Changing an antibody Fv against a tetratricopeptide repeat protein

The target was tetratricopeptide repeat protein 1-like from Pentapetalae, possibly a single domain of it: MHLNKEKYDNTVKECTKALDLNPVYIKALVRRGEAHEKLEHFEEAIADMKKILEIDPSNDQARKAIRRLEPLAAEKREMMKR

The starting heavy chain (HC) and light chain (LC), each numbered sequentially: VH: QVQLQESGPGLVKPSETLSLTCTVSGGSISSTDASWGWIRQPPGKGLEWIGSIDHRGRTNYNPSLKSRVTISVDTSKNQFSLKMNSMTAADTAVYYCARGYAIRSPRRRYRPSYFFLYWGQGTLVTVSS VL: QSALTQPPSVSGAPGQRVAISCTGSSANIGEFVLVHWYQQLPRTAPKLLIYGNNIRPSGVPDRFSGSQSGTSASLVITGLQPEDEADYFCQSTDSSSGVDVFGTGTKVTVL

Predicted complex (target, then binder):
Amino acid sequence: MHLNKEKYDNTVKECTKALDLNPVYIKALVRRGEAHEKLEHFEEAIADMKKILEIDPSNDQARKAIRRLEPLAAEKREMMKR
Amino acid sequence: QVQLQESGPGLVKPSETLSLTCTVSGGSISSTDASWGWIRQPPGKGLEWIGSIDHRGRTNYNPSLKSRVTISVDTSKNQFSLKMNSMTAADTAVYYCARGYAIRSPRRRYRPSYFFLYWGQGTLVTVSS
Amino acid sequence: QSALTQPPSVSGAPGQRVAISCTGSSANIGEFVLVHWYQQLPRTAPKLLIYGNNIRPSGVPDRFSGSQSGTSASLVITGLQPEDEADYFCQSTDSSSGVDVFGTGTKVTVL
Repeated sequence: MHLNKEKYDNTVKECTKALDLNPVYIKALVRRGEAHEKLEHFEEAIADMKKILEIDPSNDQARKAIRRLEPLAAEKREMMKR
Repeated sequence: QVQLQESGPGLVKPSETLSLTCTVSGGSISSTDASWGWIRQPPGKGLEWIGSIDHRGRTNYNPSLKSRVTISVDTSKNQFSLKMNSMTAADTAVYYCARGYAIRSPRRRYRPSYFFLYWGQGTLVTVSS
Repeated sequence: QSALTQPPSVSGAPGQRVAISCTGSSANIGEFVLVHWYQQLPRTAPKLLIYGNNIRPSGVPDRFSGSQSGTSASLVITGLQPEDEADYFCQSTDSSSGVDVFGTGTKVTVL
């Protein structure tokens, strides 16, 4: 459990370094968005998917990911109000 | 999706000032990774970069044009603009606005390189009496 | 500011390979200076074809490829198609001044 979280945290850090060099690096955005989803950072995952769509409007994977993630983000926001 | 549209007069008299505006839709002019550029192309000739502006209002200009060019941003209208003084027949060209992105080599000691992914359709500006 | 040098024209038959050179100074094209390529069809805006020396944006066919060595870059088109007939421009950012510089342009003719 701790090892899986640490792995995803490290992935976010590595991808962020790559994106500092190339902010339109779609592979890094995909990897970071997937790691964010595994960390239940749904808003951050959505932001990465939206950036992919800015660069490549035809990216169906990113569009599908946003549709899947938006309810999860909303559910988490509602839970955290309590 | 990001779309850019140039607007302004198609005819300018010699010695007068060109004023063009680029309206950005499907994205924010204030995006922190954006470079907003003006590029021109005389009929039948190549592309010439005029200048660019970022979200903080920092400008960089083609040295050969710098003395007569001003690029500005209006965040409330999601627009950026080109003003070019002292127009001559040599300035007749299609003028494009474009959204640029910064990319760096893996060794981070060099200035970013910019590439232009989204372009307006272009507007012909003719300088004639 | 000086333009990057490109041949004025190149030609090939359908299915053949053509290459377009782009030559600059070490400040304009070098080990740490990235080169980008644009295709311009007649009466249209330029379209990004290659960025960062060799990266294809989504939607660009893999018959287009780019490379960079020394103060020169190259765009290669394999399997030349009639629709590839266009003008092609390289572009970089001068490492000393931050100024964007376009190449002189190359007309590709499909025979």

Nothing was measured at the bench; every structure and every effect on binding was predicted by a model.

Round 1 tried HC I103K, probably a worse binder than the starting design. I103, in CDR-H3, had packed against N22 in a target loop, and with lysine the model could not place the antibody reliably. A charged side chain may have been costly to accommodate where a hydrophobic one had lain against the target.

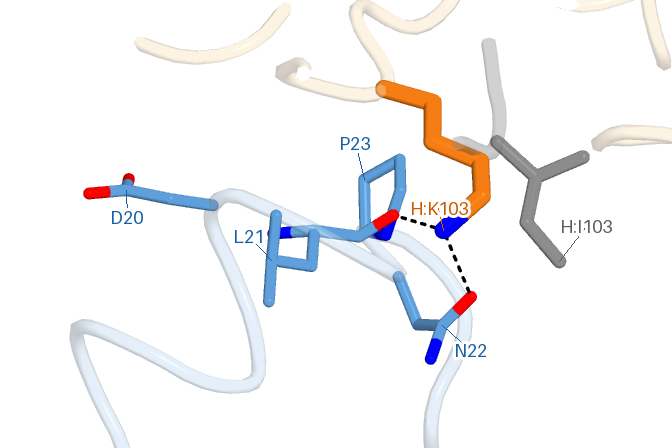
HC I103K, with the old side chain in gray, the new one in orange and target D20, L21, N22 and P23 in blue. Each close-up shows one of several predicted models, with close polar atoms joined by dashes; the text goes by what most predictions agree on, which may be fewer bonds.

In round 2, HC S105K + R108S was predicted to be detrimental to binding. Within CDR-H3, S105 had only grazed target L21, and R108 had made no lasting contact. The variant had no dependable pose. Such sparse contacts did not explain the loss, and neither change could be blamed alone.

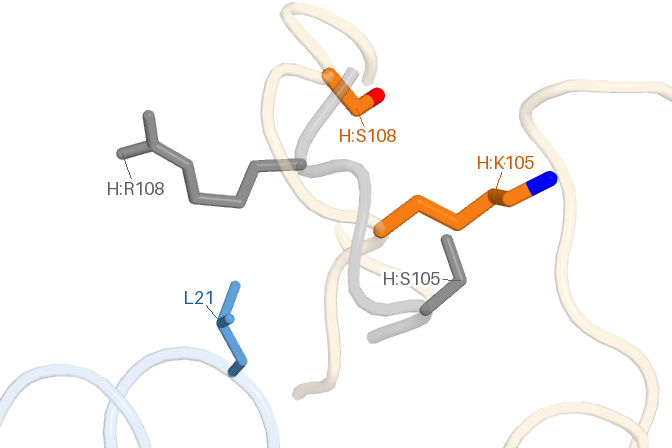
HC S105K + R108S, with target L21.

The round 3 variant, HC L117V, behaved in the model as a compromised binder. L117, near the end of CDR-H3, had just brushed target I55, and shortening it to valine left the docking uncertain. With so little direct contact to lose, the leucine may have mattered mainly for supporting its own loop.

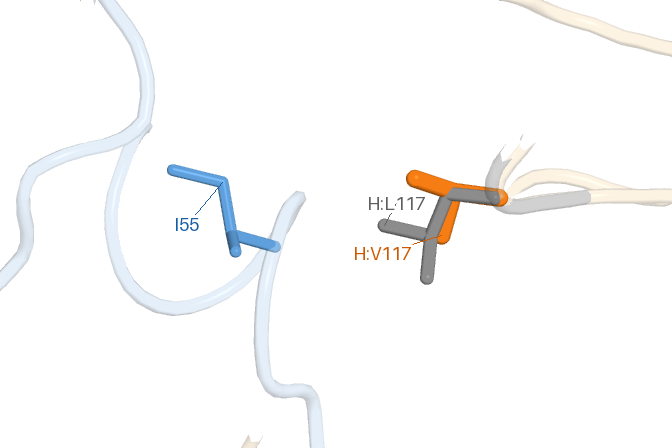
HC L117V laid onto the earlier design's pose, with target I55.

Round 4 brought HC R108K + L117Y, likely a weaker binder. The first change kept the positive charge at a position with no steady hold on the target, while the second put a large aromatic ring where leucine had skimmed target I55. No reliable pose emerged, and the two effects could not be separated. The starting design remained the current lead.

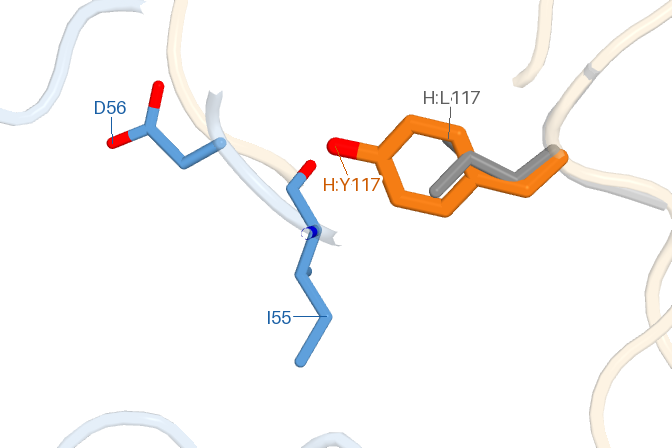
HC L117Y from this pair, laid onto the earlier design's pose, with target I55 and D56.

In round 5, LC Y51F + D100N was predicted to benefit binding and became the current lead. The framework residue LC Y51 had packed on target V24; phenylalanine, the same ring without the hydroxyl, packed on both N22 and V24. LC position 100, in CDR-L3, lost a negative charge but had no consistent target contact before or after.

The pose also shifted. HC V2 gained a backbone-to-backbone hydrogen bond with target E54, HC I103 moved from target N22 to L21, and the backbone bond of HC R104 switched from target L21 to D20. HC R99 no longer sat near the like charge of target K51. A less polar ring plausibly suited the valine, but the credit belonged to the pair of changes.

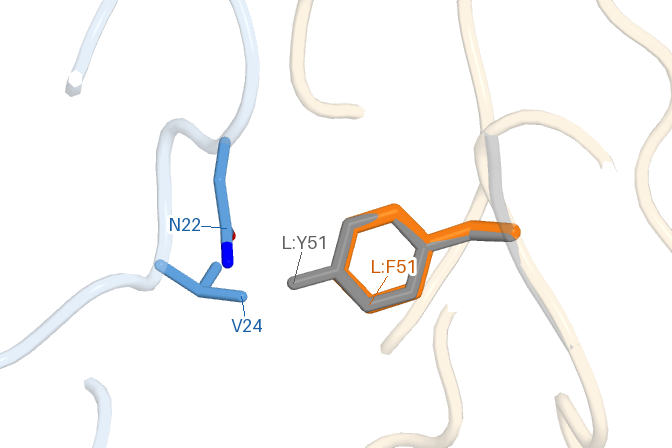
LC Y51F with target N22 and V24, the old binder laid onto the new pose.

The round 6 variant, HC S35Y, behaved in the model as an improved binder and took over as the current lead. Neither serine nor tyrosine at this CDR-H1 position touched the target steadily. Nearby, however, HC S28 gained a hydrogen bond from its backbone to target E54, and HC T32 gained one to target K51. Against that, HC D33 came near the like charge of E54, and HC R104 lost a salt bridge with target D20. The larger side chain may have acted indirectly, by repositioning CDR-H1.

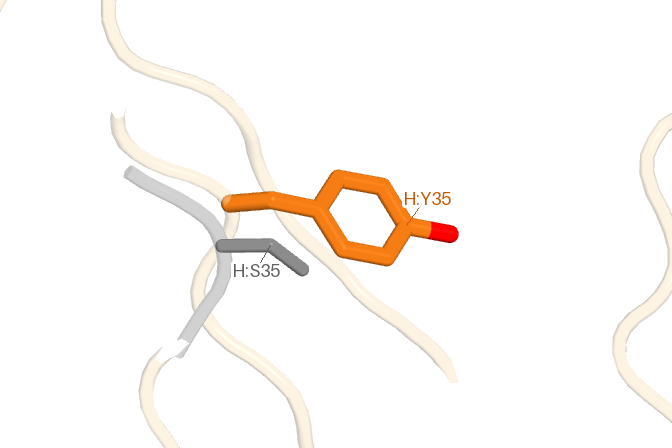
HC S35Y, with no target residue close enough to be drawn.

Round 7 tried HC L117Y on its own, probably a far worse binder than the current lead. In this pose the leucine had made only glancing contact with target V24, and tyrosine left the complex without a convincing arrangement. Since the smaller valine had also fared badly, the position seemed to need leucine's particular shape, perhaps to brace CDR-H3.

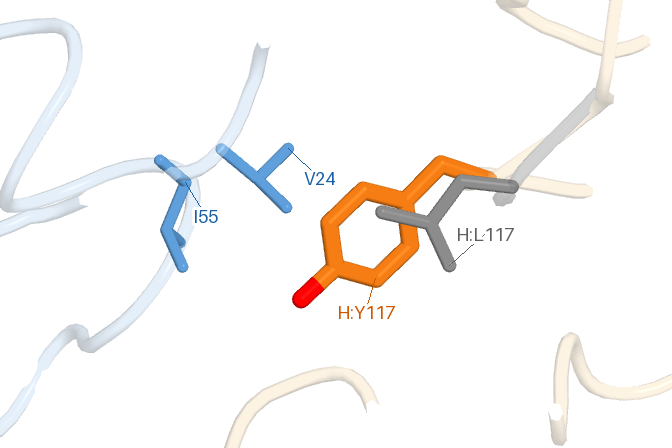
HC L117Y, with target V24 and I55.

In round 8, HC R99K + Y101I was predicted to be highly detrimental. These CDR-H3 residues had held both parts of the site: R99 formed a salt bridge with E54 on a target helix, and Y101 packed on P23 and V24 in the target loop. The variant could not be docked with confidence. Lysine kept the charge but lacked arginine's broad guanidinium group, and isoleucine was hydrophobic but had no flat ring; either difference might have been responsible.

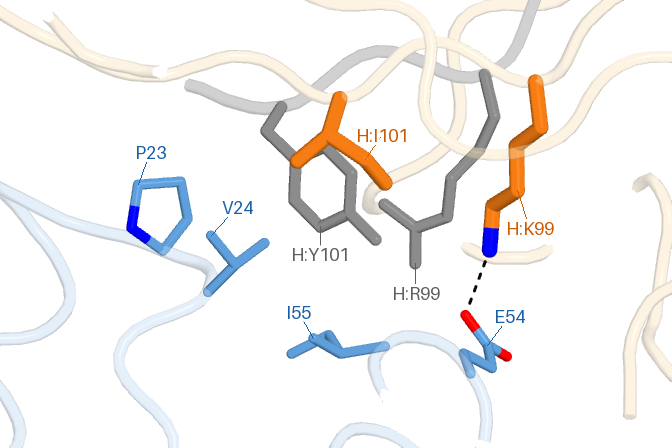
HC R99K + Y101I, with target P23, V24, E54 and I55.

The round 9 variant, HC R104S, behaved in the model as a severely compromised binder. R104 had packed on target D20 and shared a backbone-to-backbone hydrogen bond with it, whereas serine gave no trustworthy pose. Serine has the backbone atoms for that bond too, so the loss suggested that arginine's long, positive side chain helped hold the loop by the aspartate.

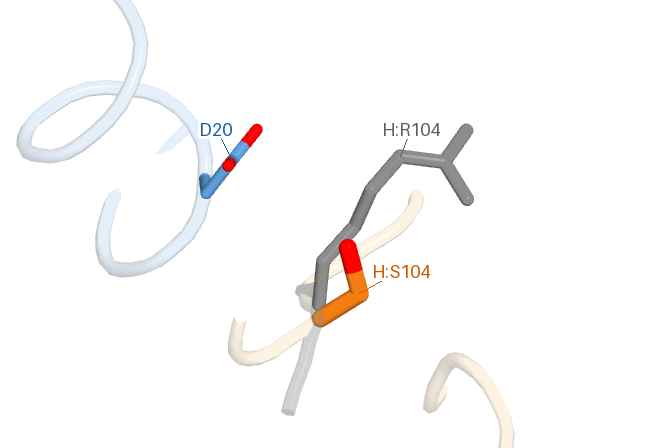
HC R104S laid onto the earlier design's pose, with target D20.

Round 10 tested HC R99Y, likely a much weaker binder. The arginine's salt bridge to target E54 was no longer possible, and the model found no settled pose. Tyrosine is large and can donate a hydrogen bond, but that apparently could not replace a positive charge facing the glutamate.

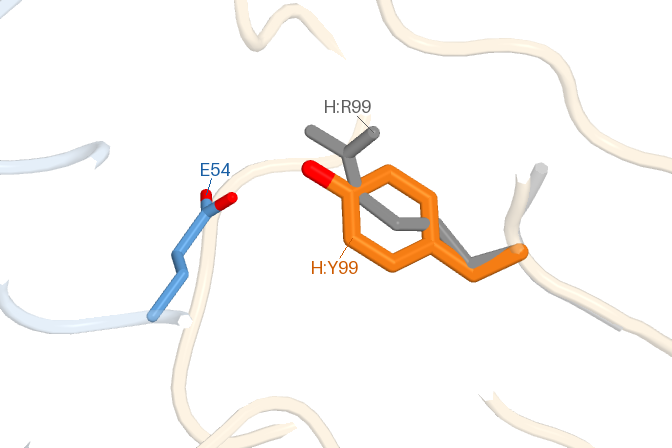
HC R99Y laid onto the earlier design's pose, with target E54.

In round 11, HC I103A was predicted to be neutral for binding, and the current lead was kept. Isoleucine had packed on target L21 and P23, while alanine only lightly touched these and D20. The hydrogen bond from HC T32 to target K51 also disappeared. Evidently a visible contact need not contribute much. Read alongside round 1, which began from a different pose, this suggested that the position tolerated a small nonpolar side chain better than a long charged one.

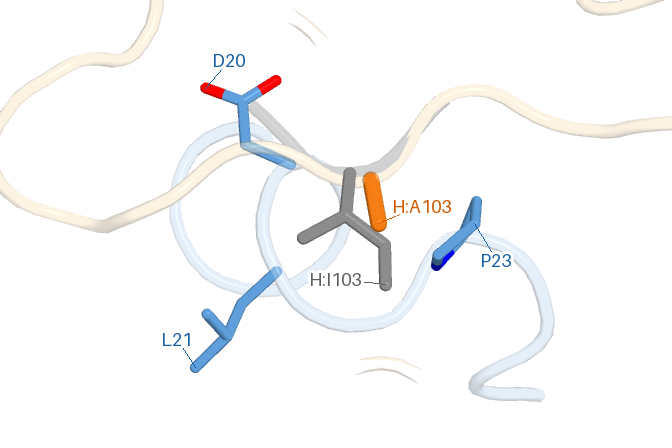
HC I103A, with target D20, L21 and P23.

The round 12 variant, HC R99S, behaved in the model as a badly impaired binder. Serine had neither the reach nor the charge for the salt bridge with target E54, and the antibody's placement became uncertain. With both a large and a small uncharged replacement faring poorly, the lost charge pairing was the simplest explanation. Whether lysine could serve stayed open, as it had been tried only with another change.

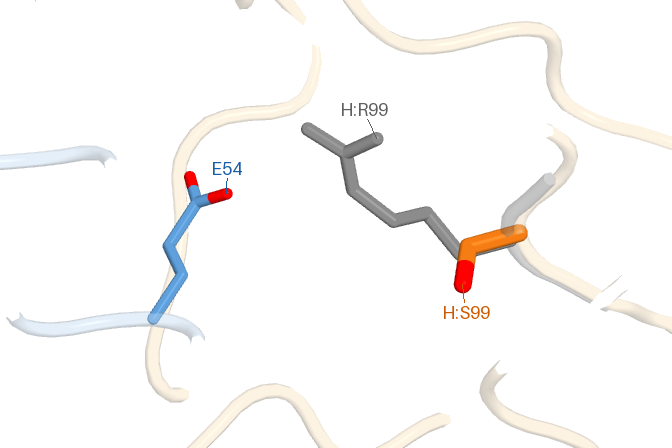
HC R99S laid onto the earlier design's pose, with target E54.

Round 13 combined HC Y101S + A102P, probably a far worse binder. Y101 had rested on target P23 and V24, and A102 had grazed D20 and P23; the variant yielded no credible pose. Serine removed a ring well suited to lying against proline and valine, while proline restricted the CDR-H3 backbone. Either could have done the damage, so Y101 was again implicated without being isolated.

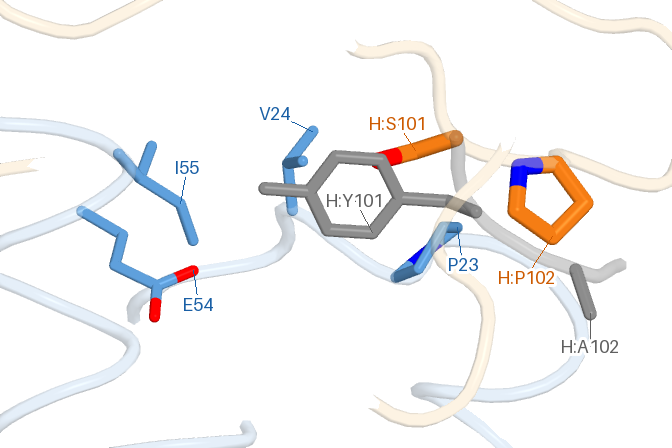
HC Y101S + A102P, with target P23, V24, E54 and I55.

In round 14, HC R104L was predicted to be strongly detrimental. The arginine's packing and backbone bond with target D20 gave way to an unreliable pose. Leucine offered more bulk than serine had, yet it too lost heavily. This pointed to arginine's charge or reach, rather than mere hydrophobic surface, as what suited the acidic residue.

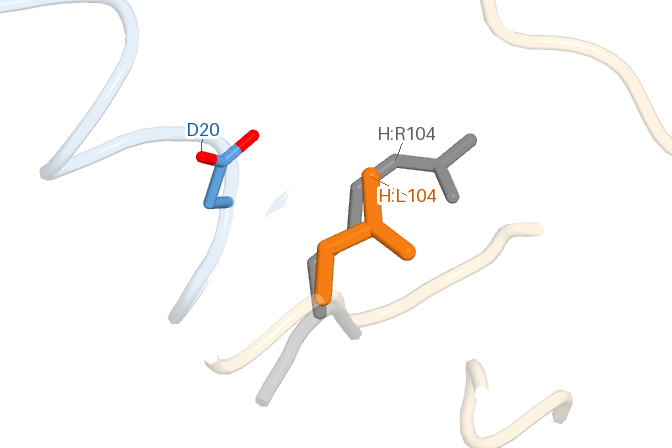
HC R104L laid onto the earlier design's pose, with target D20.

The round 15 variant, HC Y118F, behaved in the model as a greatly improved binder and became the current lead. At the end of CDR-H3, Y118 had hydrogen-bonded to the backbone of target E54. Phenylalanine gave up that bond and only brushed E54 and I55. Meanwhile, the framework residue HC Q1 gained a backbone-to-backbone hydrogen bond with target L53 and another bond to the backbone of target I55. Removing the hydroxyl may have let the HC N-terminus settle against the end of this helix, a trade apparently worth more than the bond surrendered.

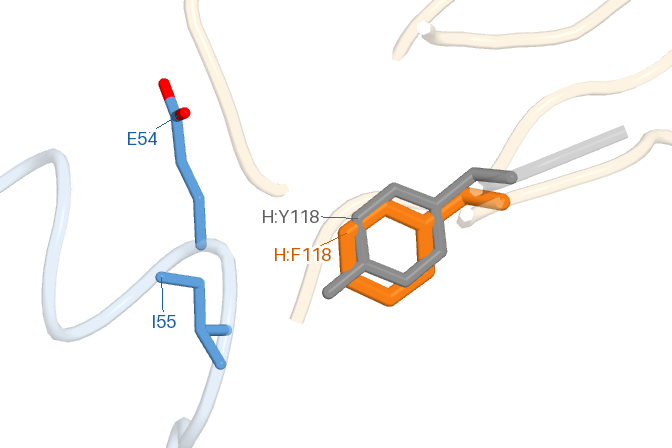
HC Y118F, with target E54 and I55.

Round 16 tried HC H55R + LC P57A, probably a worse binder. Neither position, in CDR-H2 and CDR-L2 respectively, had a steady target contact before or after. Elsewhere, HC D33 gained a salt bridge with target K51 and HC Y101 a hydrogen bond to target E54, while HC S28 lost its backbone bond to E54. These shifts did not clearly account for the decline, and neither change was carried forward.

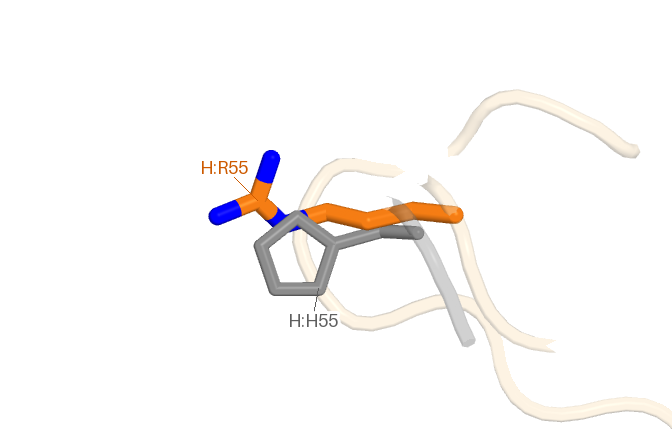
HC H55R from this pair, with no target residue close enough to be drawn.

The best design overall came from round 15 and carried HC S35Y + Y118F and LC Y51F + D100N. It was predicted to bind far better than the starting design, with moderate confidence in the modelled interface.

Its sequence was: VH: QVQLQESGPGLVKPSETLSLTCTVSGGSISSTDAYWGWIRQPPGKGLEWIGSIDHRGRTNYNPSLKSRVTISVDTSKNQFSLKMNSMTAADTAVYYCARGYAIRSPRRRYRPSYFFLFWGQGTLVTVSS VL: QSALTQPPSVSGAPGQRVAISCTGSSANIGEFVLVHWYQQLPRTAPKLLIFGNNIRPSGVPDRFSGSQSGTSASLVITGLQPEDEADYFCQSTDSSSGVNVFGTGTKVTVL

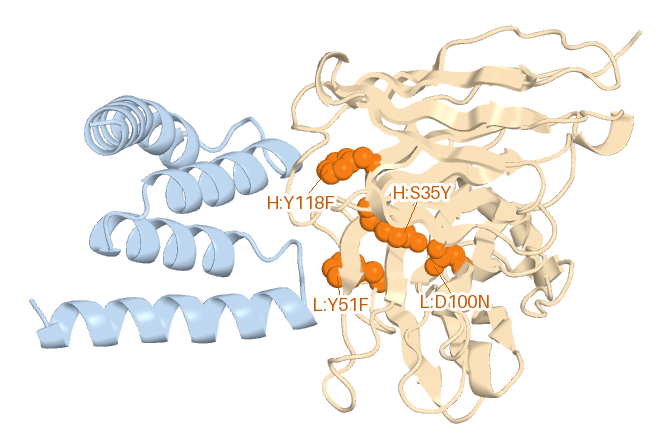
The whole final complex, with the target in pale blue, the binder in pale orange and the side chains that differ from the start as orange spheres.

Taken together, the predictions favored a binder spanning two patches of this target, each with an acidic residue met by an arginine. At the patch from D20 to V24, HC R104 bonded to the backbone of D20 and, in the best design, also formed a salt bridge with it. Largely nonpolar contacts covered the rest: HC I103, P106 and R109 packed on target L21, HC Y101 and F115 on P23, and HC Y101 and LC F51 on V24. Aromatic rings appeared to suit the target loop, while isoleucine or alanine served at HC 103.

At the patch from K51 to P57, the predictions favored HC R99 paired with target E54, surrounded by hydrogen bonds from HC Q1, V2 and S28 to target L53, E54 and I55, and from HC T32 to target K51. They preferred phenylalanine to tyrosine at HC 118, and favored tyrosine at HC 35 and leucine at HC 117, although all three barely met the target, if at all. They argued against uncharged replacements for HC R99 or R104, lysine at HC 103, resizing HC L117 and, less certainly, giving up the ring of HC Y101.